# A nanobody against a Nocardia polyketide cyclase family protein

Our starting design is a nanobody that sits mainly on the strands of its target, a Nocardia protein of the polyketide cyclase / dehydrase and lipid transport family.

Starting design: QVKLEESGGGSVQAGGSLRLSCAASGHTSSDYIMGWFRQVPGKEREGVARITSVFGRTWYADSVRDRFTISQDNAKNTVYLQMNSLKLEDTAIYYCTLNELTEFKSPDDPDVWGQGTQVTVSS

Target: MTVVKIVGECAASAESAFRYVNDYRNLPRFLHGIQSFTPVGSRTEGVGAVFDGTMKLGPATLHSRVEVVRWEEGAAIGIKSIKGFDLESTFLFHPRGEDRSTVDAIVDYRVPGGLAGKALGRTIEPFVKIAVKHTNDNLLRQIAEFHARGAA

Modelled complex:
């Protein structure tokens, strides 16, 4: 069981931050190591939207099918794996003013049991730490740019 | 400052059950992991069970899997450990733990420890 939380100060409203993350086409732009993130079916936002994702972490390539299980407009987006690599994650958006917010990202992921799973866990751990830092830096910068562009 | 208050320890015969409780206070409504470690005197502390407050996801050590169940009441900031089919080797001091989630924090390295509660299993 590995749980990671990132808190980022964002030069954008919580509404802008939410809108940016809510658009699934933006995820490959900020998720470090993501190779694809594609909808399954016609729903692309809100509870029940399903996506197939592939992420490379060092020598490992991880596949998950995820479903949106939490969606609170302007406040929260949460996903949970239903197939593949086991994870659950949520973004939380906290208003701090018209052009300020905090963005929290919380991820709980698990490797399979046994020797192979322990080996996978040891293999990906250093790359997870790298991916977390780069994802945070990319996301906050991209939201701020999005906010400045759209607010005009 | 975060405080943890354990209760529910005691003595029980092998095959019996006990329920531990741990109430957390003094933290914000932030995201955290609560759980239990145990220690046999003279041995290292070992993780027993954990639960993520945000997701309700659980983890168990192999030695207690299918016998112990961790659960939470987020309205009371309380976690419970239901211990069934207790064995002599389950005798230990049980510590409630809490990690306030921070960047790159491992849940295997708790930030806050309770005072501990004795569980004694006898034949």
């Amino acid at each position: 069981m590995t749980v990671v939380k990132i808190v980022g100060e964002c030069a954008a409203s919580a509404e802008s931050a939410f809108r940016y993350v809510n658009d699934y086409r933006n995820l490959p732009r900020f998720l470090h190591g993501i190779q694809s993130f594609t909808p399954v079916g016609s729903r692309t936002e809100g509870v029940g939207a399903v996506f197939d994702g592939t992420m490379k972490l060092g020598p490992a390539t991880l596949h998950s099918r995820v479903e949106v299980v939490r969606w609170e407009e302007g406040a929260a987006i949460g996903i949970k794996s239903i197939k593949g690599f086991d994870l659950e994650s949520t973004f939380l958006f906290h208003p701090r003013g018209e052009d300020r917010s905090t963005v929290d990202a919380i991820v709980d992921y698990r490797v399979p049991g046994g020797l192979a799973g322990k080996a996978l866990g040891r293999t990906i751990e250093p790359f997870v730490k790298i991916a977390v830092k780069h994802t945070n830096d990319n996301l906050l910068r991209q939201i701020a740019e999005f906010h400045a562009r759209g607010a005009a | 400052q975060v405080k943890l208050e354990e209760s529910g320890g005691g003595s029980v015969q092998a095959g019996g059950s006990l329920r531990l409780s741990c109430a957390a206070s003094g933290h914000t409504s932030s995201d955290y992991i609560m759980g239990w470690f145990r220690q046999v005197p003279g041995k290292e502390r070992e993780g027993v069970a954990r639960i993520t407050s945000v997701f309700g996801r659980t983890w168990y050590a192999d030695s207690v899997r299918d016998r112990f169940t961790i659960s939470q009441d987020n309205a009371k900031n309380t976690v419970y450990l239901q211990m069934n089919s207790l064995k002599l080797e389950d005798t230990a001091i049980y510590y409630c733990t809490l990690n306030e989630l921070t960047e790159f924090k491992s849940p295997d390295d708790p930030d806050v420890w309770g005072q501990g509660t004795q569980v004694t299993v006898s034949s």

All structures here are computer models, and their effects on binding are predicted rather than measured. Numbering is sequential along each chain, not by an antibody scheme, and residues belong to the binder unless marked as the target's.

In CDR1, D31 forms a salt bridge with target K5, and I33 touches target V3. CDR2 gathers R50, T52 and W59 around target M1, lays V54 and F55 on target I106, and pairs R57 with target D86 and D108. CDR3 runs beside target V3 and K5, while its F104 reaches the target's helix at K129.

## CDR2 and the target's sheet

F55 covers target E88, S89, T90, I106 and D108, R57 makes its salt bridges, and the T58 backbone hydrogen-bonds to target R110. What happens with F55Y/R57G/T58I?

Prediction: Affinity is far lower than the starting design's. The binder has no reliable placement, so new contacts cannot be read. Glycine gives up the arginine's contacts and may loosen the loop, but this round cannot separate the edits.

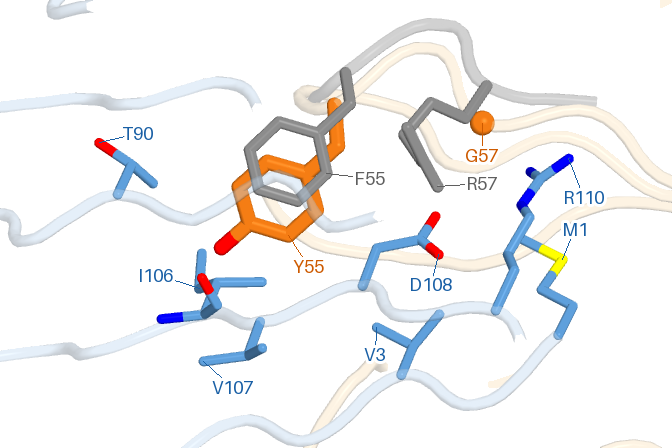
F55Y and R57G are overlaid on the earlier pose near target I106 and D108, with old side chains gray, new ones orange and target residues blue. Throughout, dashed lines are the polar contacts of just the one model drawn; some don't hold up in repeat predictions, and the text doesn't count them.

T52 touches target M1, and R57 faces the target's acidic patch. How does T52I/R57K fare?

Prediction: Modelled affinity is much lower, and the pose is uncertain. Lysine keeps the charge but may miss arginine's hydrogen-bonding geometry; the isoleucine's share is unknown.

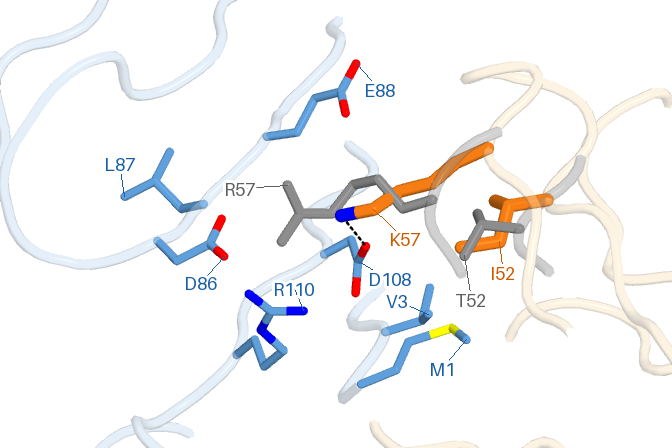
T52I and R57K appear with target M1, D86 and D108.

## Where CDR2 and CDR3 meet the target

Besides T52 on target M1, consider T102, which grazes target K5, and E103, which bonds to that residue backbone to backbone. What follows from T52A/T102A/E103K?

Prediction: Affinity falls far below the current lead's, with no dependable pose. A lysine near target K5 could be repelled, although both threonines are trimmed too.

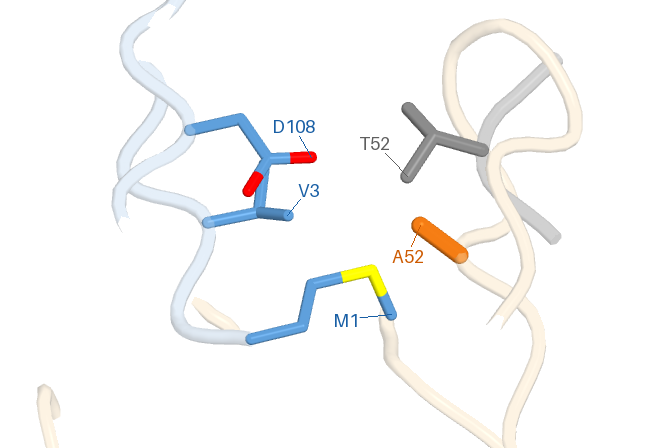
T52A is shown with target M1, V3 and D108.

What if T52H/E103F puts rings at those same contacts with target M1 and K5?

Prediction: Expected affinity is far lower. No clear arrangement emerges, so crowding by either ring is only a guess.

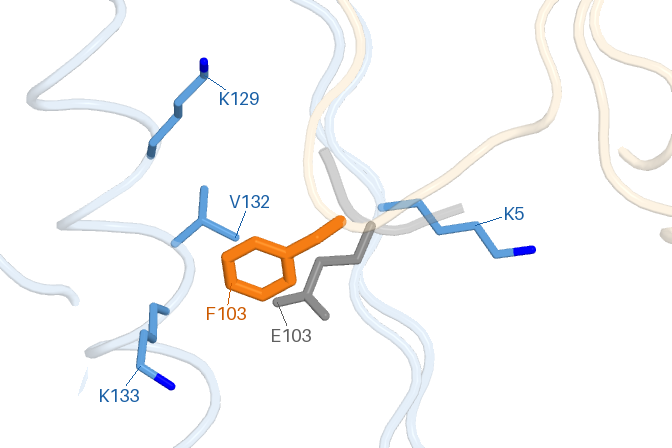
E103F is shown with target K5, K129 and V132.

L101 lies against target V3 and K5, next to the lightly engaged T102, while R57 pairs with target acids. What does R57I/L101D/T102E do?

Prediction: Affinity drops steeply and the placement is unresolved. Losing the salt bridges and putting a charge against a valine may both be costly.

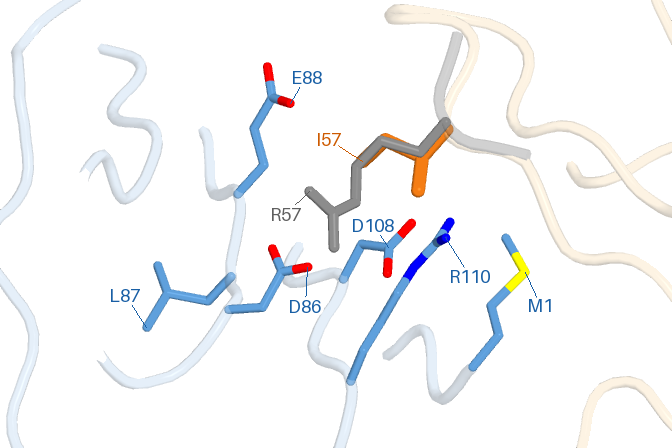
R57I is overlaid on the earlier pose near target D86, E88 and D108.

F55 and R57 share target E88 and D108, and W59 rests on target M1. How about F55Y/R57K/W59L?

Prediction: Computed affinity is much lower, without a settled pose. Each edit keeps some of the old chemistry, but leucine may cover the methionine less well than a broad indole does.

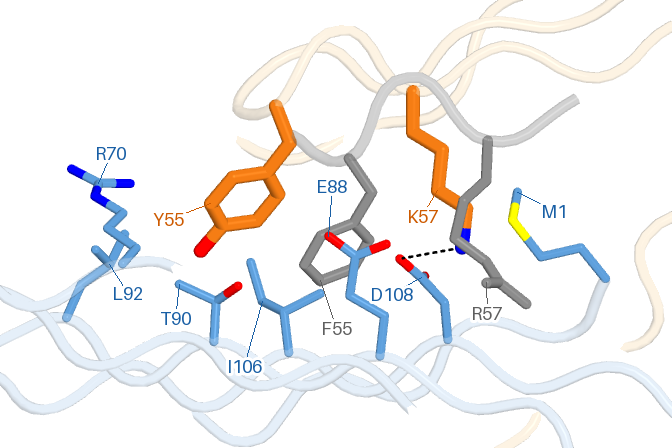
F55Y and R57K appear with target E88, T90 and D108.

E100 has no lasting contact with the target, and K105 only brushes target V3. Does E100D/K105R matter?

Prediction: Affinity is far lower, and the pose becomes unreliable. Both charges are preserved, and the contacts do not explain the loss.

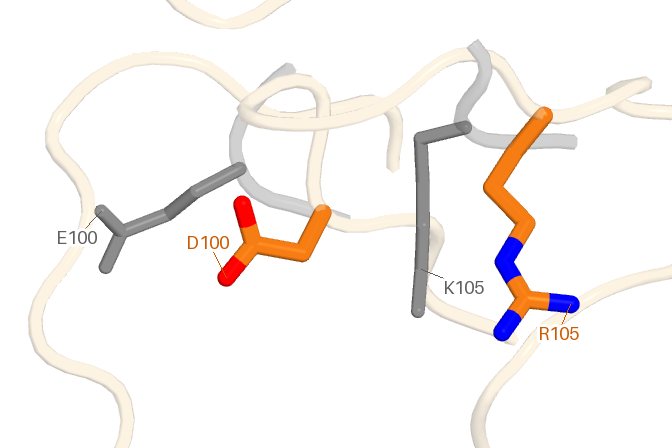
E100D and K105R are shown with no target residue near enough to draw.

F55K/L101E/E103D changes the ring on target I106, the leucine on target V3 and the backbone partner of target K5. What would you expect?

Prediction: Modelled affinity is lower by a wide margin, with no trustworthy placement. The likely cost is putting charges where hydrophobic side chains were packed.

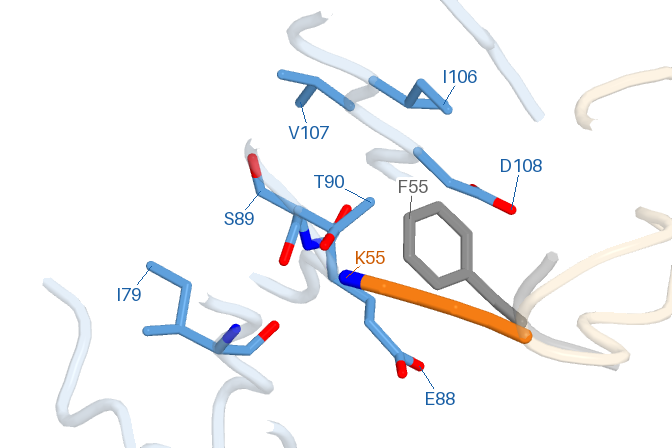
F55K is overlaid on the earlier pose near target E88, T90 and I106.

## Around target I106

R50 touches target M1, V54 touches target I106, and R57 bridges to target D86 and D108. Where does R50E/V54N/R57V take us?

Prediction: Affinity is much lower and the pose is undetermined. A more negative CDR2 may suit this acidic surface poorly, and asparagine is a polar substitute for valine's packing.

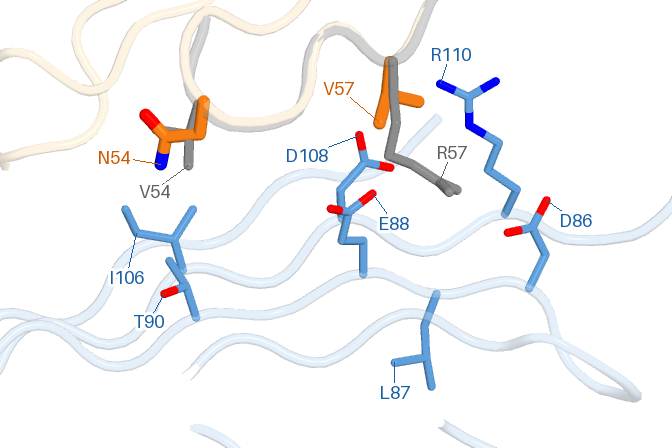
V54N and R57V are overlaid on the earlier pose near target D86, I106 and D108.

With V54 and F55 on target I106 and the T58 backbone bonded to target R110, what comes of V54I/F55K/T58M?

Prediction: Expected affinity is far lower, with no firm placement. Despite the nearby acids, lysine may be unable to replace a flat ring's packing.

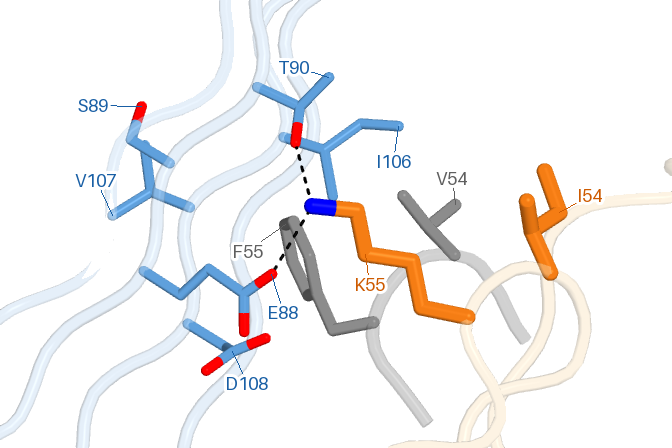
V54I and F55K appear with target E88, T90 and I106.

F55 covers the target's sheet, L101 meets target V3 and K5, and F104 meets target K129. What about F55T/L101P/F104A?

Prediction: Affinity is sharply lower and no pose stands out. Smaller side chains probably sacrifice packing, and proline may distort CDR3. The starting design remains the current lead.

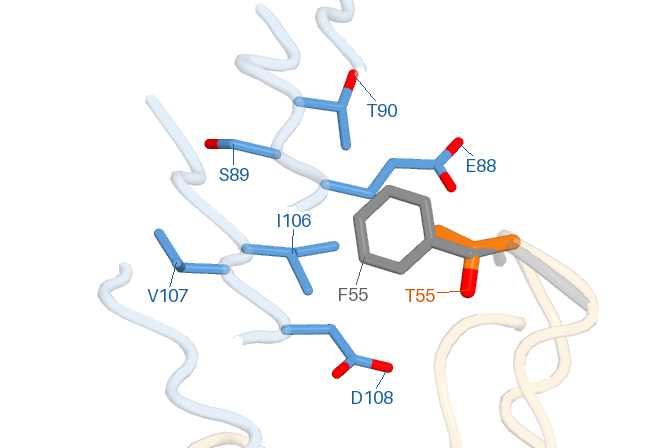
F55T is overlaid on the earlier pose near target E88, T90 and I106.

## CDR1 and position 52

D31 pairs with target K5 and touches target I106, but also lies near the like charge of target D104. T52 rests on target M1. What does D31Y/T52G bring?

Prediction: Affinity is higher, and this becomes the current lead. Y31 hydrogen-bonds to target D104 and packs against it and target K5, L92 and I106, while G52 hardly reaches target M1. L101 gains a backbone hydrogen bond to target K5, and F104 meets target V128. Trading repulsion for a hydrogen bond plausibly helps, though glycine may contribute.

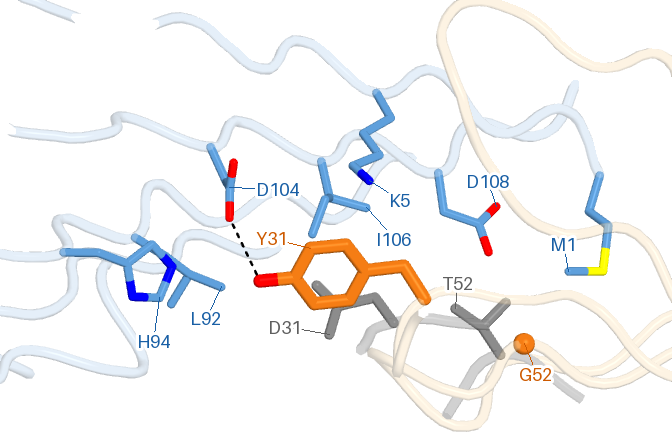
D31Y and T52G appear with target M1, K5, L92 and D104.

G52 now skims target M1, and E103 touches target V132 while bonding to the target K5 backbone. How does G52I/E103T compare?

Prediction: Affinity is about the same, so neither edit is kept. I52 packs against target M1, V3 and D108. T103 loses target V132 but keeps the backbone bond, which needs no glutamate side chain. Y31 gains a hydrogen bond to target H94, and R57 trades packing on target D108 for target R110. Gains and losses may cancel.

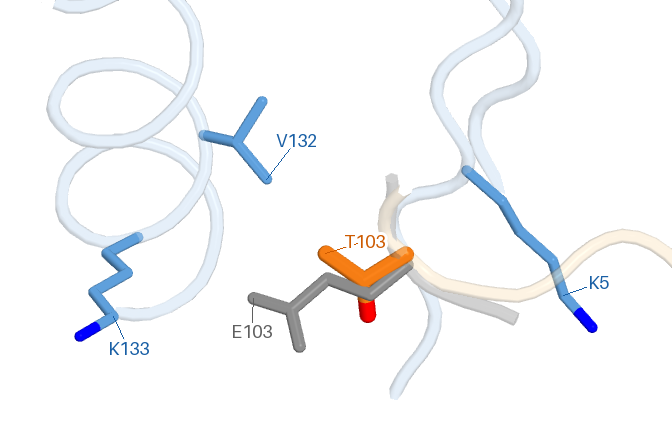
E103T is shown with target K5, V132 and K133.

## CDR3 and the target's first strand

G52 has little hold on target M1, K105 grazes target T2 and V3, and S106 has no steady partner. What happens with G52I/K105V/S106R?

Prediction: Computed affinity is higher, and all three edits carry forward. I52 meets target M1 and D108, V105 bonds backbone to backbone with target V3, and R106 touches target T2 and forms a salt bridge with target E125. Y31 leaves target K5 and bonds to target H94, while R57 adds a bridge to target E88 and packing on target R110.

Valine favors extended backbones, which may help strand pairing. Since G52I brought no net gain in the previous round, the CDR3 edits are the likelier cause, though neither is isolated.

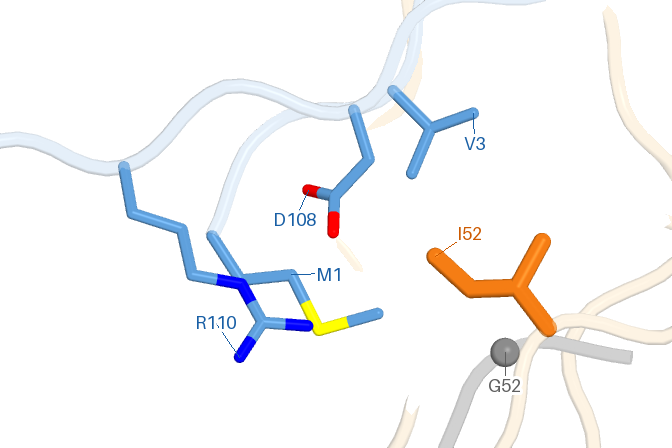
G52I is shown with target M1, V3, D108 and R110.

## CDR2 and target T90

F55 now lies on target E88, S89, T90 and I106, R57 bridges to target D86, E88 and D108, and E103 holds the target K5 backbone. What do you expect from F55Y/R57H/E103T?

Prediction: Affinity is higher, making this the current lead. Y55 packs on target T90, L92, D104 and I106, hydrogen-bonding to that aspartate. H57 takes over the phenylalanine's former patch and hydrogen-bonds to target T90 and D108. T103 keeps the backbone bond, and I52 gains target I106. Y31 loses its packing on target L92 and D104 and its bond to target H94.

Two polar rings may cover the sheet well enough to outweigh the lost salt bridges. F55Y also appeared in losing rounds, so its value may depend on its neighbors.

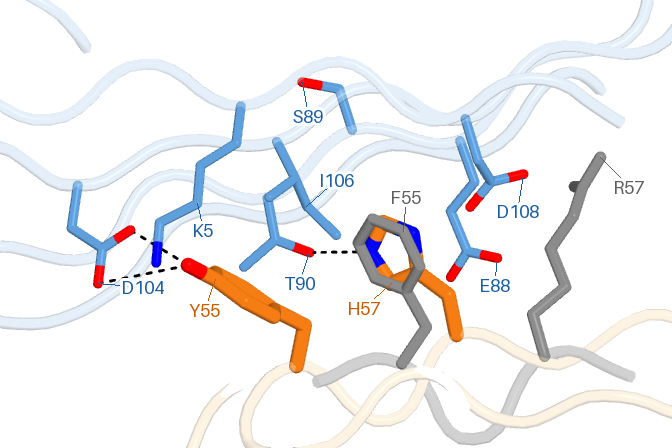
F55Y and R57H appear with target E88, T90, D104 and D108.

## The whole interface

The best design carries D31Y/T52I/F55Y/R57H/E103T/K105V/S106R. Its predicted affinity is far higher than the starting design's, and its interface is modelled with confidence.

Final design: QVKLEESGGGSVQAGGSLRLSCAASGHTSSYYIMGWFRQVPGKEREGVARIISVYGHTWYADSVRDRFTISQDNAKNTVYLQMNSLKLEDTAIYYCTLNELTTFVRPDDPDVWGQGTQVTVSS

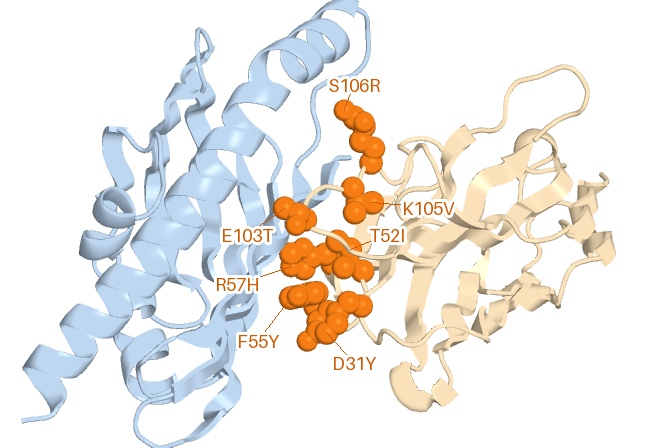
The final complex shows the target in pale blue, the binder in pale orange and the changed side chains as orange spheres.

What does this target want? On its sheet, the predictions favor rings that can hydrogen-bond: Y31 and Y55 toward target D104, and H57 toward target T90 and D108. Around target M1 and V3, they favor hydrophobic packing from I33, I52, W59, L101 and P107. In CDR3, they favor backbone pairing from T103 and V105 to target K5 and V3, with the F104 ring against the target's helix and a positive R106 beside target E125.

The predictions disfavor designs with charges at 55 or 101, smaller side chains in place of the rings at 55, 59 or 104, or glycine, lysine or aliphatic residues at 57. Because every round combines edits, these preferences apply most safely to the combinations tried.